# Shaping a nanobody against a helix-turn-helix protein

The target is a helix-turn-helix protein from Alphaproteobacteria, possibly a single domain of it: MAEQLDLKPWDATEFLDSEEMISEYLAVAFEEGDAEEIRIALNNVARARGMSDLQKETGLSRSALYKALGEGGNPTLDTLLAIVKALGVKMSVVG

The site spans its N-terminal loop and neighboring helices, mixing hydrophobic patches with acidic side chains.

The starting binder is a 123-residue nanobody, numbered sequentially rather than by an antibody scheme: EVQLVESGGGLVQPGGSLRLSCAASGFTSIRLDAIGWVRRAPGKGEELVARIILLNGDTYYADSVKGRFTISADISKNTAYLQMNSLRVEDTAVYYCARRGMTYGPDGGNLIWGQGTLVTVSS

The predicted pose of the binder on its target:
């Protein structure tokens, strides 16, 4: 088991403290990341915003959110779009 | 699967320099996260030596290494570096590269870190 190391200055939630930073972070994730990296980025933003707010905005249970955004998660398209919208982010496609 | 491989350790005299490298495999972007260097010295716990957040450029250095160590990254190579100058005997430790943002937080995931690279500073 990996040793429990305190990297408190490292937690991404510490710099995800504005809507602008959250938007930039997610933009990079969707532009450059694979599905797992996108899910991890969404999880970090959810932790920074607070799971209670995300539950209210999406109507999903805390358990459903952790499962969708956690390790091994595979949210439906509907669930993903609900979460993205609740985080206050707009998605678009460029070709 | 994301893996971290440290290199660049070795034996060096006090006042010398070494550059540690941390190569990430699995083509994981480091822009989404922070990458840091942690060391374990004999008789001491773990110490976060340096950390860089590439998204906004923020760096952190432990007081013990400020002015002597510089963390940097080459995004095109998915590699982070720790330039260690003016090395002292007390810098002797196993140095680990670690990251978290591409893994889940404390409750949902483990830190990813490599096997470590030994730095010995001795005359």
């Amino acid at each position: 088991m990996a040793e429990q190391l305190d990297l408190k200055p490292w937690d991404a939630t510490e710099f995800l403290d504005s809507e602008e930073m959250i938007s930039e972070y997610l933009a990079v994730a969707f532009e450059e990341g694979d599905a797992e990296e996108i899910r991890i980025a969404l999880n970090n933003v959810a932790r920074a915003r607070g799971m209670s707010d995300l539950q209210k905005e999406t109507g999903l249970s805390r358990s459903a959110l952790y499962k969708a955004l956690g390790e091994g998660g595979n949210p439906t398209l509907d669930t993903l779009l609900a979460i993205v919208k609740a985080l206050g982010v707009k998605m678009s496609v460029v070709g | 699967e994301v893996q971290l491989v440290e290199s660049g350790g070795g034996l060096v005299q006090p006042g010398g320099s070494l550059r540690l490298s941390c190569a990430a495999s699995g083509f994981t972007s480091i822009r989404l996260d922070a990458i840091g260097w942690v060391r374990r010295a004999p008789g001491k716990g773990e110490e976060l030596v340096a950390r860089i957040i590439l998204l906004n450029g923020d760096t952190y250095y432990a007081d013990s290494v400020k002015g002597r160590f510089t963390i940097s990254a080459d995004i095109s190579k998915n590699t982070a570096y720790l330039q260690m100058n003016s090395l002292r005997v007390e810098d002797t430790a196993v140095y680990y590269c670690a990251r978290r943002g591409m893994t889940y937080g404390p409750d949902g995931g483990n830190l990813i870190w490599g096997q470590g690279t030994l730095v010995t500073v001795s005359s």

All structures and binding effects here are computed, not measured. Each candidate is built from and compared with the best design so far, called the reference. Replacements are always in the binder.

## R31→Y, M102→Y, T103→F

Q: CDR1's R31 touches target V28, while CDR3's M102 and T103 graze target I40. Does making all three aromatic reduce affinity?

A: Yes, predicted affinity decreases. No reliable pose emerges to show why.

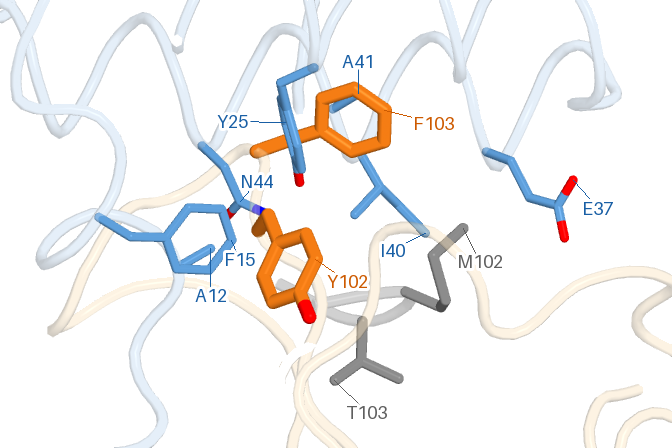
M102→Y and T103→F overlaid on the earlier pose near target Y25 and I40, with old side chains gray, new ones orange and target residues blue. Dashes in these pictures mark polar contacts in a single prediction; only those that persist from model to model count as bonds in the text.

## A34→V, T103→L

Q: CDR1's A34 has a backbone hydrogen bond with target W10, and T103 grazes target I40 and N44. Are A34→V and T103→L expected to enhance or reduce affinity?

A: They are expected to enhance it, and both enter the reference. In a shifted pose, V34 touches target W10 without that bond, and L103 meets target Y25, E37 and A41, probably burying more hydrophobic surface.

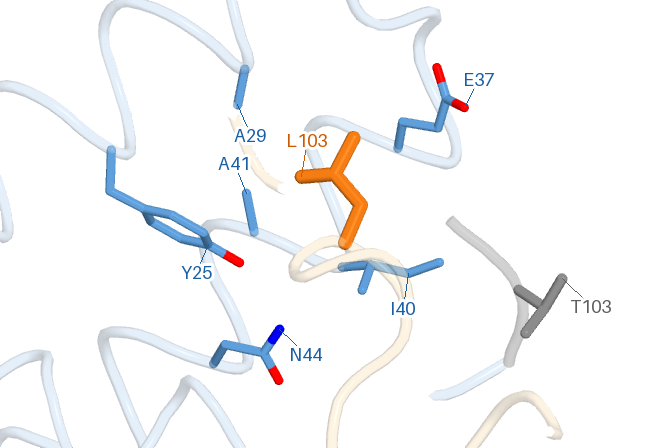
T103→L near target Y25, E37 and A41, with the old binder overlaid on the new pose.

## L55→W, L103→S

Q: CDR2's L55 touches target M21, E24 and Y25; L103 touches target Y25, E37 and A41. How would the binder fare with L55→W and L103→S?

A: Likely on par with the reference, which stays. The pose shifts and W55 reaches target F15, L16 and V28, perhaps offsetting S103's loss of steady contact.

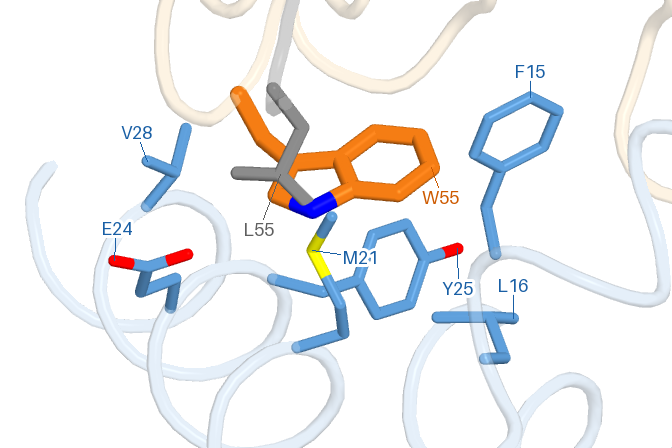
L55→W near target F15, L16 and Y25.

## R100→H, M102→N, L111→I

Q: In CDR3, R100 and L111 touch target W10, and M102 touches target A12 and Y25. What happens with R100→H, M102→N and L111→I?

A: Predicted binding deteriorates. Polar asparagine may suit that hydrophobic patch poorly, but the pose is too uncertain to tell.

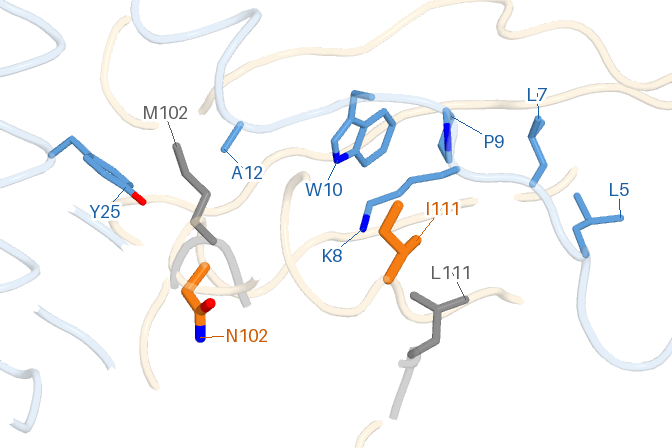
M102→N and L111→I near target L7, W10 and Y25.

## G105→E

Q: CDR3's G105 skims target I40 and N44. Is G105→E beneficial, detrimental or neutral?

A: Neutral in the prediction, so it is not kept. E105 forms a salt bridge with target R39, but repulsion from target E36 and E71 may cancel the gain.

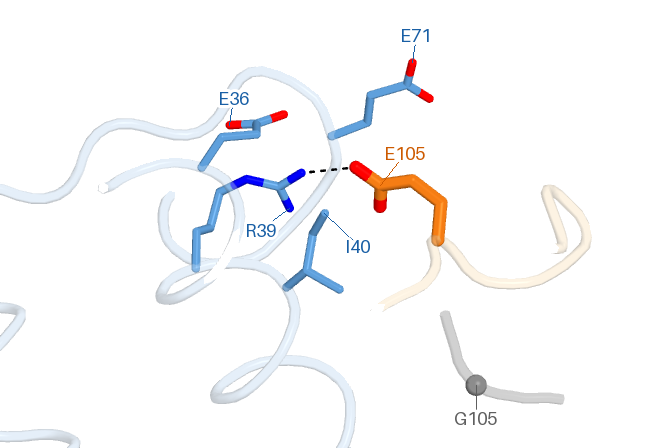
G105→E near target E36, R39 and E71, with the old binder overlaid on the new pose.

## I53→W, G105→A

Q: CDR2's I53 rests on target F15, and G105 skims target I40 and N44. What do I53→W and G105→A do to affinity?

A: They leave predicted affinity about unchanged, and the reference stands. W53 adds target A12, while A105 only brushes target I40; the extra bulk apparently offers little.

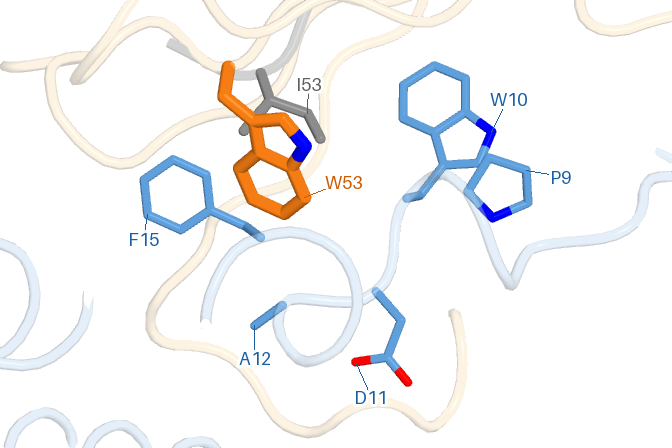
I53→W near target A12 and F15.

## I53→V, Y104→L, L111→I

Q: I53 touches target F15, CDR3's Y104 target I40, and L111 target L7 and W10. Do I53→V, Y104→L and L111→I reduce affinity?

A: Yes, modelled affinity falls. Without a dependable pose, no single replacement can be blamed.

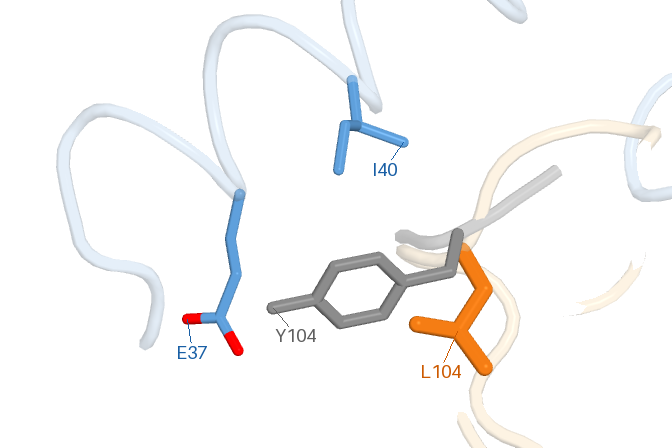
Y104→L near target E37 and I40.

## S29→A, R100→I, L103→P

Q: CDR1's S29 hydrogen-bonds to target E32, R100 touches target W10, and L103 meets target Y25, E37 and A41. Should S29→A, R100→I and L103→P enhance or reduce affinity?

A: They are expected to reduce it. The pose is unresolved, though proline could distort CDR3 and alanine lacks serine's hydrogen-bonding hydroxyl.

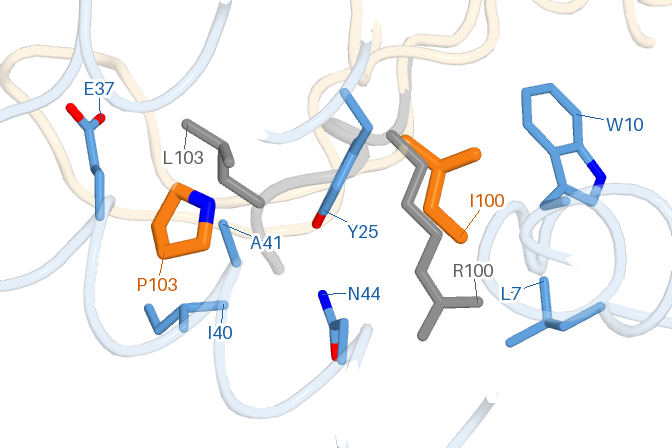
L103→P and R100→I overlaid on the earlier pose near target W10, Y25 and A41.

## N56→L, R100→Y, G105→E

Q: CDR2's N56 touches target M21, R100 touches target W10, and G105 skims target I40. How would the binder fare with N56→L, R100→Y and G105→E?

A: It is predicted to fare better and becomes the reference. The pose shifts: L56 lies along target E20, M21 and E24, while Y100 covers target W10, D11, A12 and F15 and hydrogen-bonds to A12's backbone. E105 again pairs with target R39 but is neutral alone, suggesting the other replacements matter more.

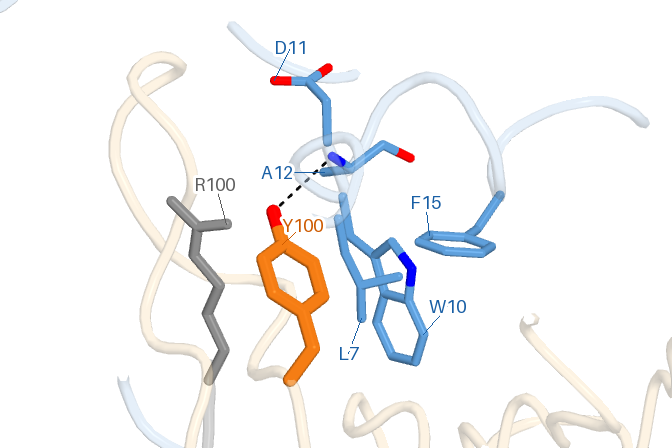
R100→Y near target W10, A12 and F15.

## Y104→S

Q: Y104 now makes a backbone hydrogen bond to target N44. What happens to binding with Y104→S?

A: Predicted binding improves, and serine is kept. The bond survives, and binder A98 gains contact with target W10. A smaller side chain may let CDR3 settle more comfortably.

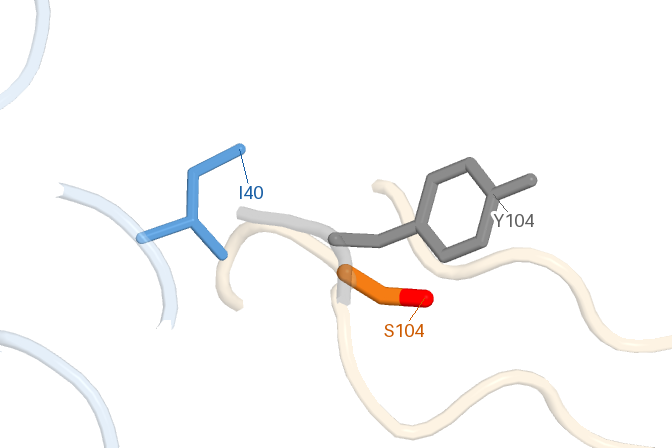
Y104→S near target I40.

## S29→L, L111→I

Q: S29 now only brushes target E32, and L111 touches target P9 and W10. Which label fits S29→L with L111→I: beneficial, detrimental or neutral?

A: Beneficial, as modelled, and both carry forward. L29 has no stable contact and I111 retains only target W10, so contacts do not explain the gain.

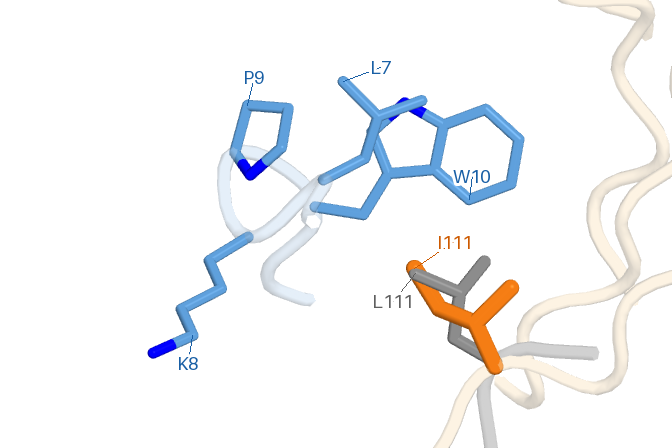
L111→I near target P9 and W10.

## M102→L

Q: M102 sits against target F15, L16 and Y25, with backbone hydrogen bonds to target Y25 and N44. What does M102→L do to affinity?

A: Computed affinity stays level, so the reference stands. L102 keeps those bonds and trades target L16 for A12, suggesting either hydrophobic side chain serves.

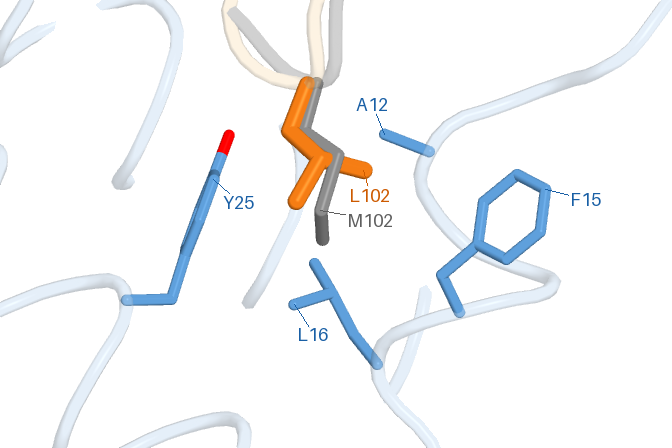
M102→L near target A12, F15, L16 and Y25.

## L32→F, G101→N, M102→L

Q: CDR1's L32 touches target Y25 and V28, CDR3's G101 has no steady partner, and M102 touches target F15, L16 and Y25. Do L32→F, G101→N and M102→L reduce affinity?

A: No, predicted affinity increases, and all three enter the reference. F32 adds target A29, N101 has no lasting contact, and binder D58 reaches target M21. Since M102→L is neutral alone, the gain may reflect the ring's coverage or asparagine's effect on loop shape.

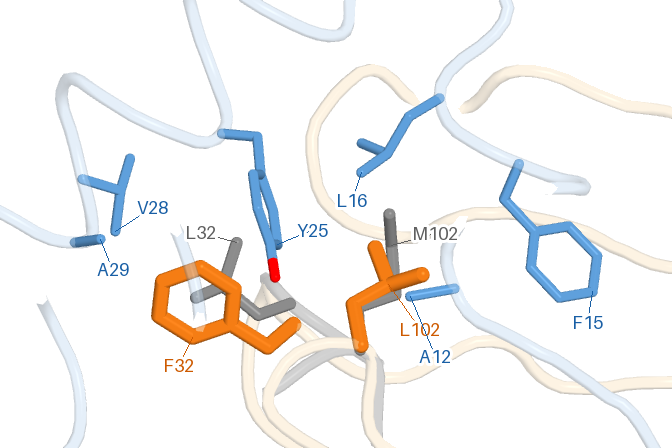
M102→L and L32→F near target F15, Y25, V28 and A29.

## L102→A, L103→Y

Q: L102 touches target A12, F15 and Y25; L103 touches target Y25, E37 and A41. Are L102→A and L103→Y expected to enhance or reduce affinity?

A: They are expected to reduce it sharply. A102 loses packing against target A12 and Y25 and its backbone bond to target N44, while Y103 turns toward target V28 and A29. A cavity beside an oversized ring could explain the drop.

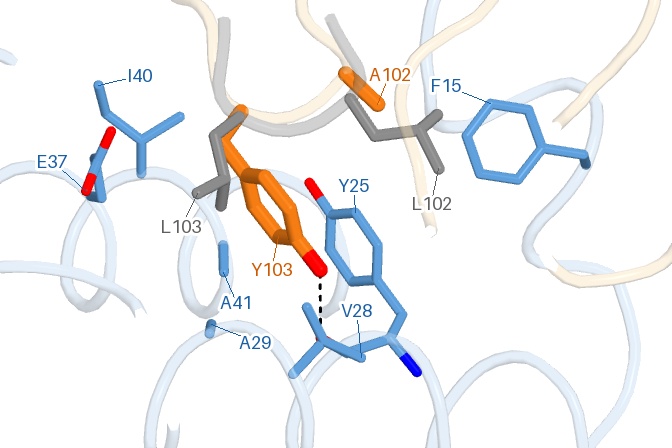
L103→Y and L102→A near target F15, Y25 and A41.

## L103→T

Q: L103 spans target Y25, E37 and A41. How would the binder fare with L103→T?

A: Worse than the reference, by prediction. T103 retains only target Y25, probably being too short and polar to fill the space.

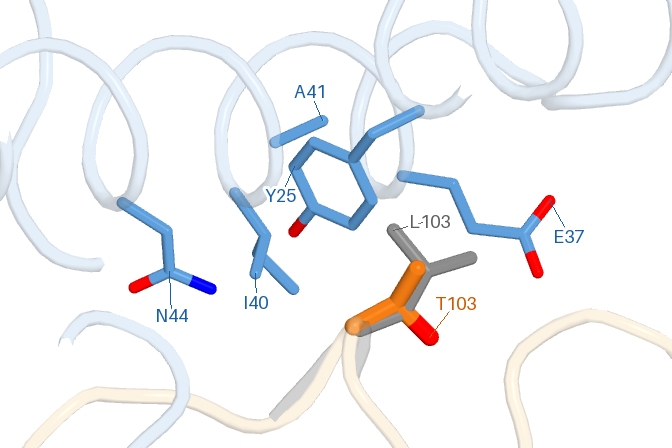
L103→T near target Y25, E37 and A41.

## S104→K

Q: S104 makes a backbone hydrogen bond to target N44. What happens with S104→K?

A: Modelled binding deteriorates. The bond disappears, K104 merely grazes target I40, and binder P106 loses target R47. The long, charged side chain may displace the loop.

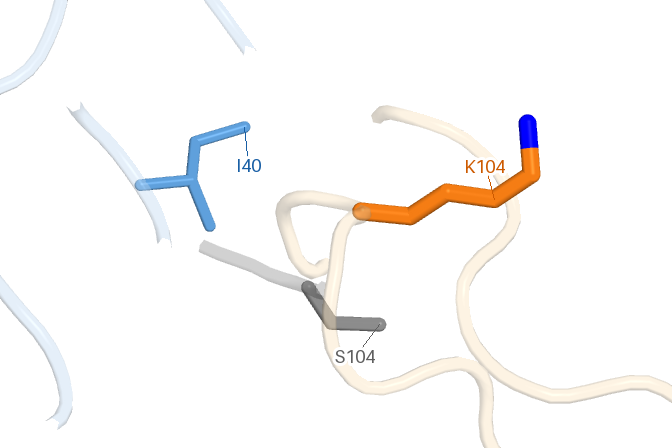
S104→K near target I40.

## D58→V, Y100→L

Q: CDR2's D58 touches target M21, and Y100 covers target W10, D11, A12 and F15. Is D58→V with Y100→L beneficial, detrimental or neutral?

A: It is predicted to be detrimental. V58 still touches target M21, but L100 loses target D11 and A12, including the hydrogen bond, making tyrosine's removal the likelier cause.

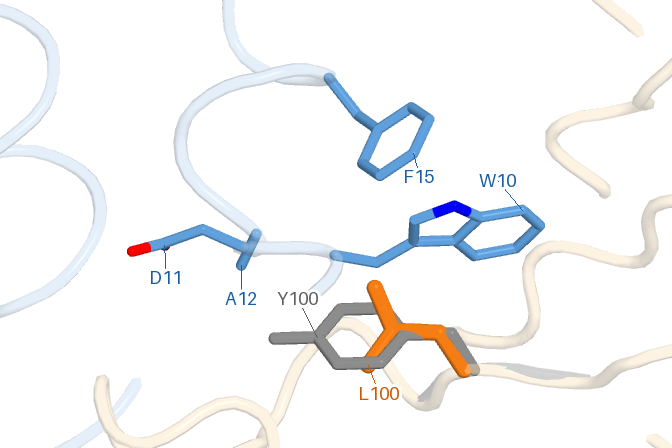
Y100→L near target W10, D11, A12 and F15.

## What the predictions favor

The best design carries S29→L, L32→F, A34→V, N56→L, R100→Y, G101→N, M102→L, T103→L, Y104→S, G105→E and L111→I. Its interface is confidently modelled, and it is predicted to bind far better than the start.

Its sequence is: EVQLVESGGGLVQPGGSLRLSCAASGFTLIRFDVIGWVRRAPGKGEELVARIILLLGDTYYADSVKGRFTISADISKNTAYLQMNSLRVEDTAVYYCARYNLLSEPDGGNIIWGQGTLVTVSS

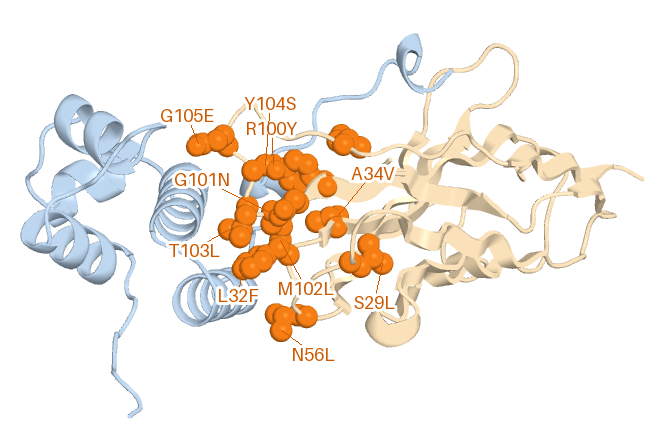
The final complex, with the target pale blue, the binder pale orange and side chains differing from the start as orange spheres.

The predictions favor hydrophobic coverage of target W10, F15, M21 and Y25. In the binder's CDR3, that means tyrosine at 100 for its ring and hydrogen bond, leucine or methionine at 102, and leucine at 103. At 104 they prefer small serine, with its backbone bond to target N44, over tyrosine or lysine. Single replacements support the choices at 102 through 104; the case for Y100 rests on combinations.

Around this core, binder F32, I53, L55 and L56 cover the target's helices, while framework E46 and W113 hold its N-terminal loop.

The predictions discourage threonine at binder position 103, alanine at 102 paired with tyrosine at 103, and aromatics at 31, 102 and 103 together. They give little reward for extra bulk at 53, or for a salt bridge from 105 flanked by like charges.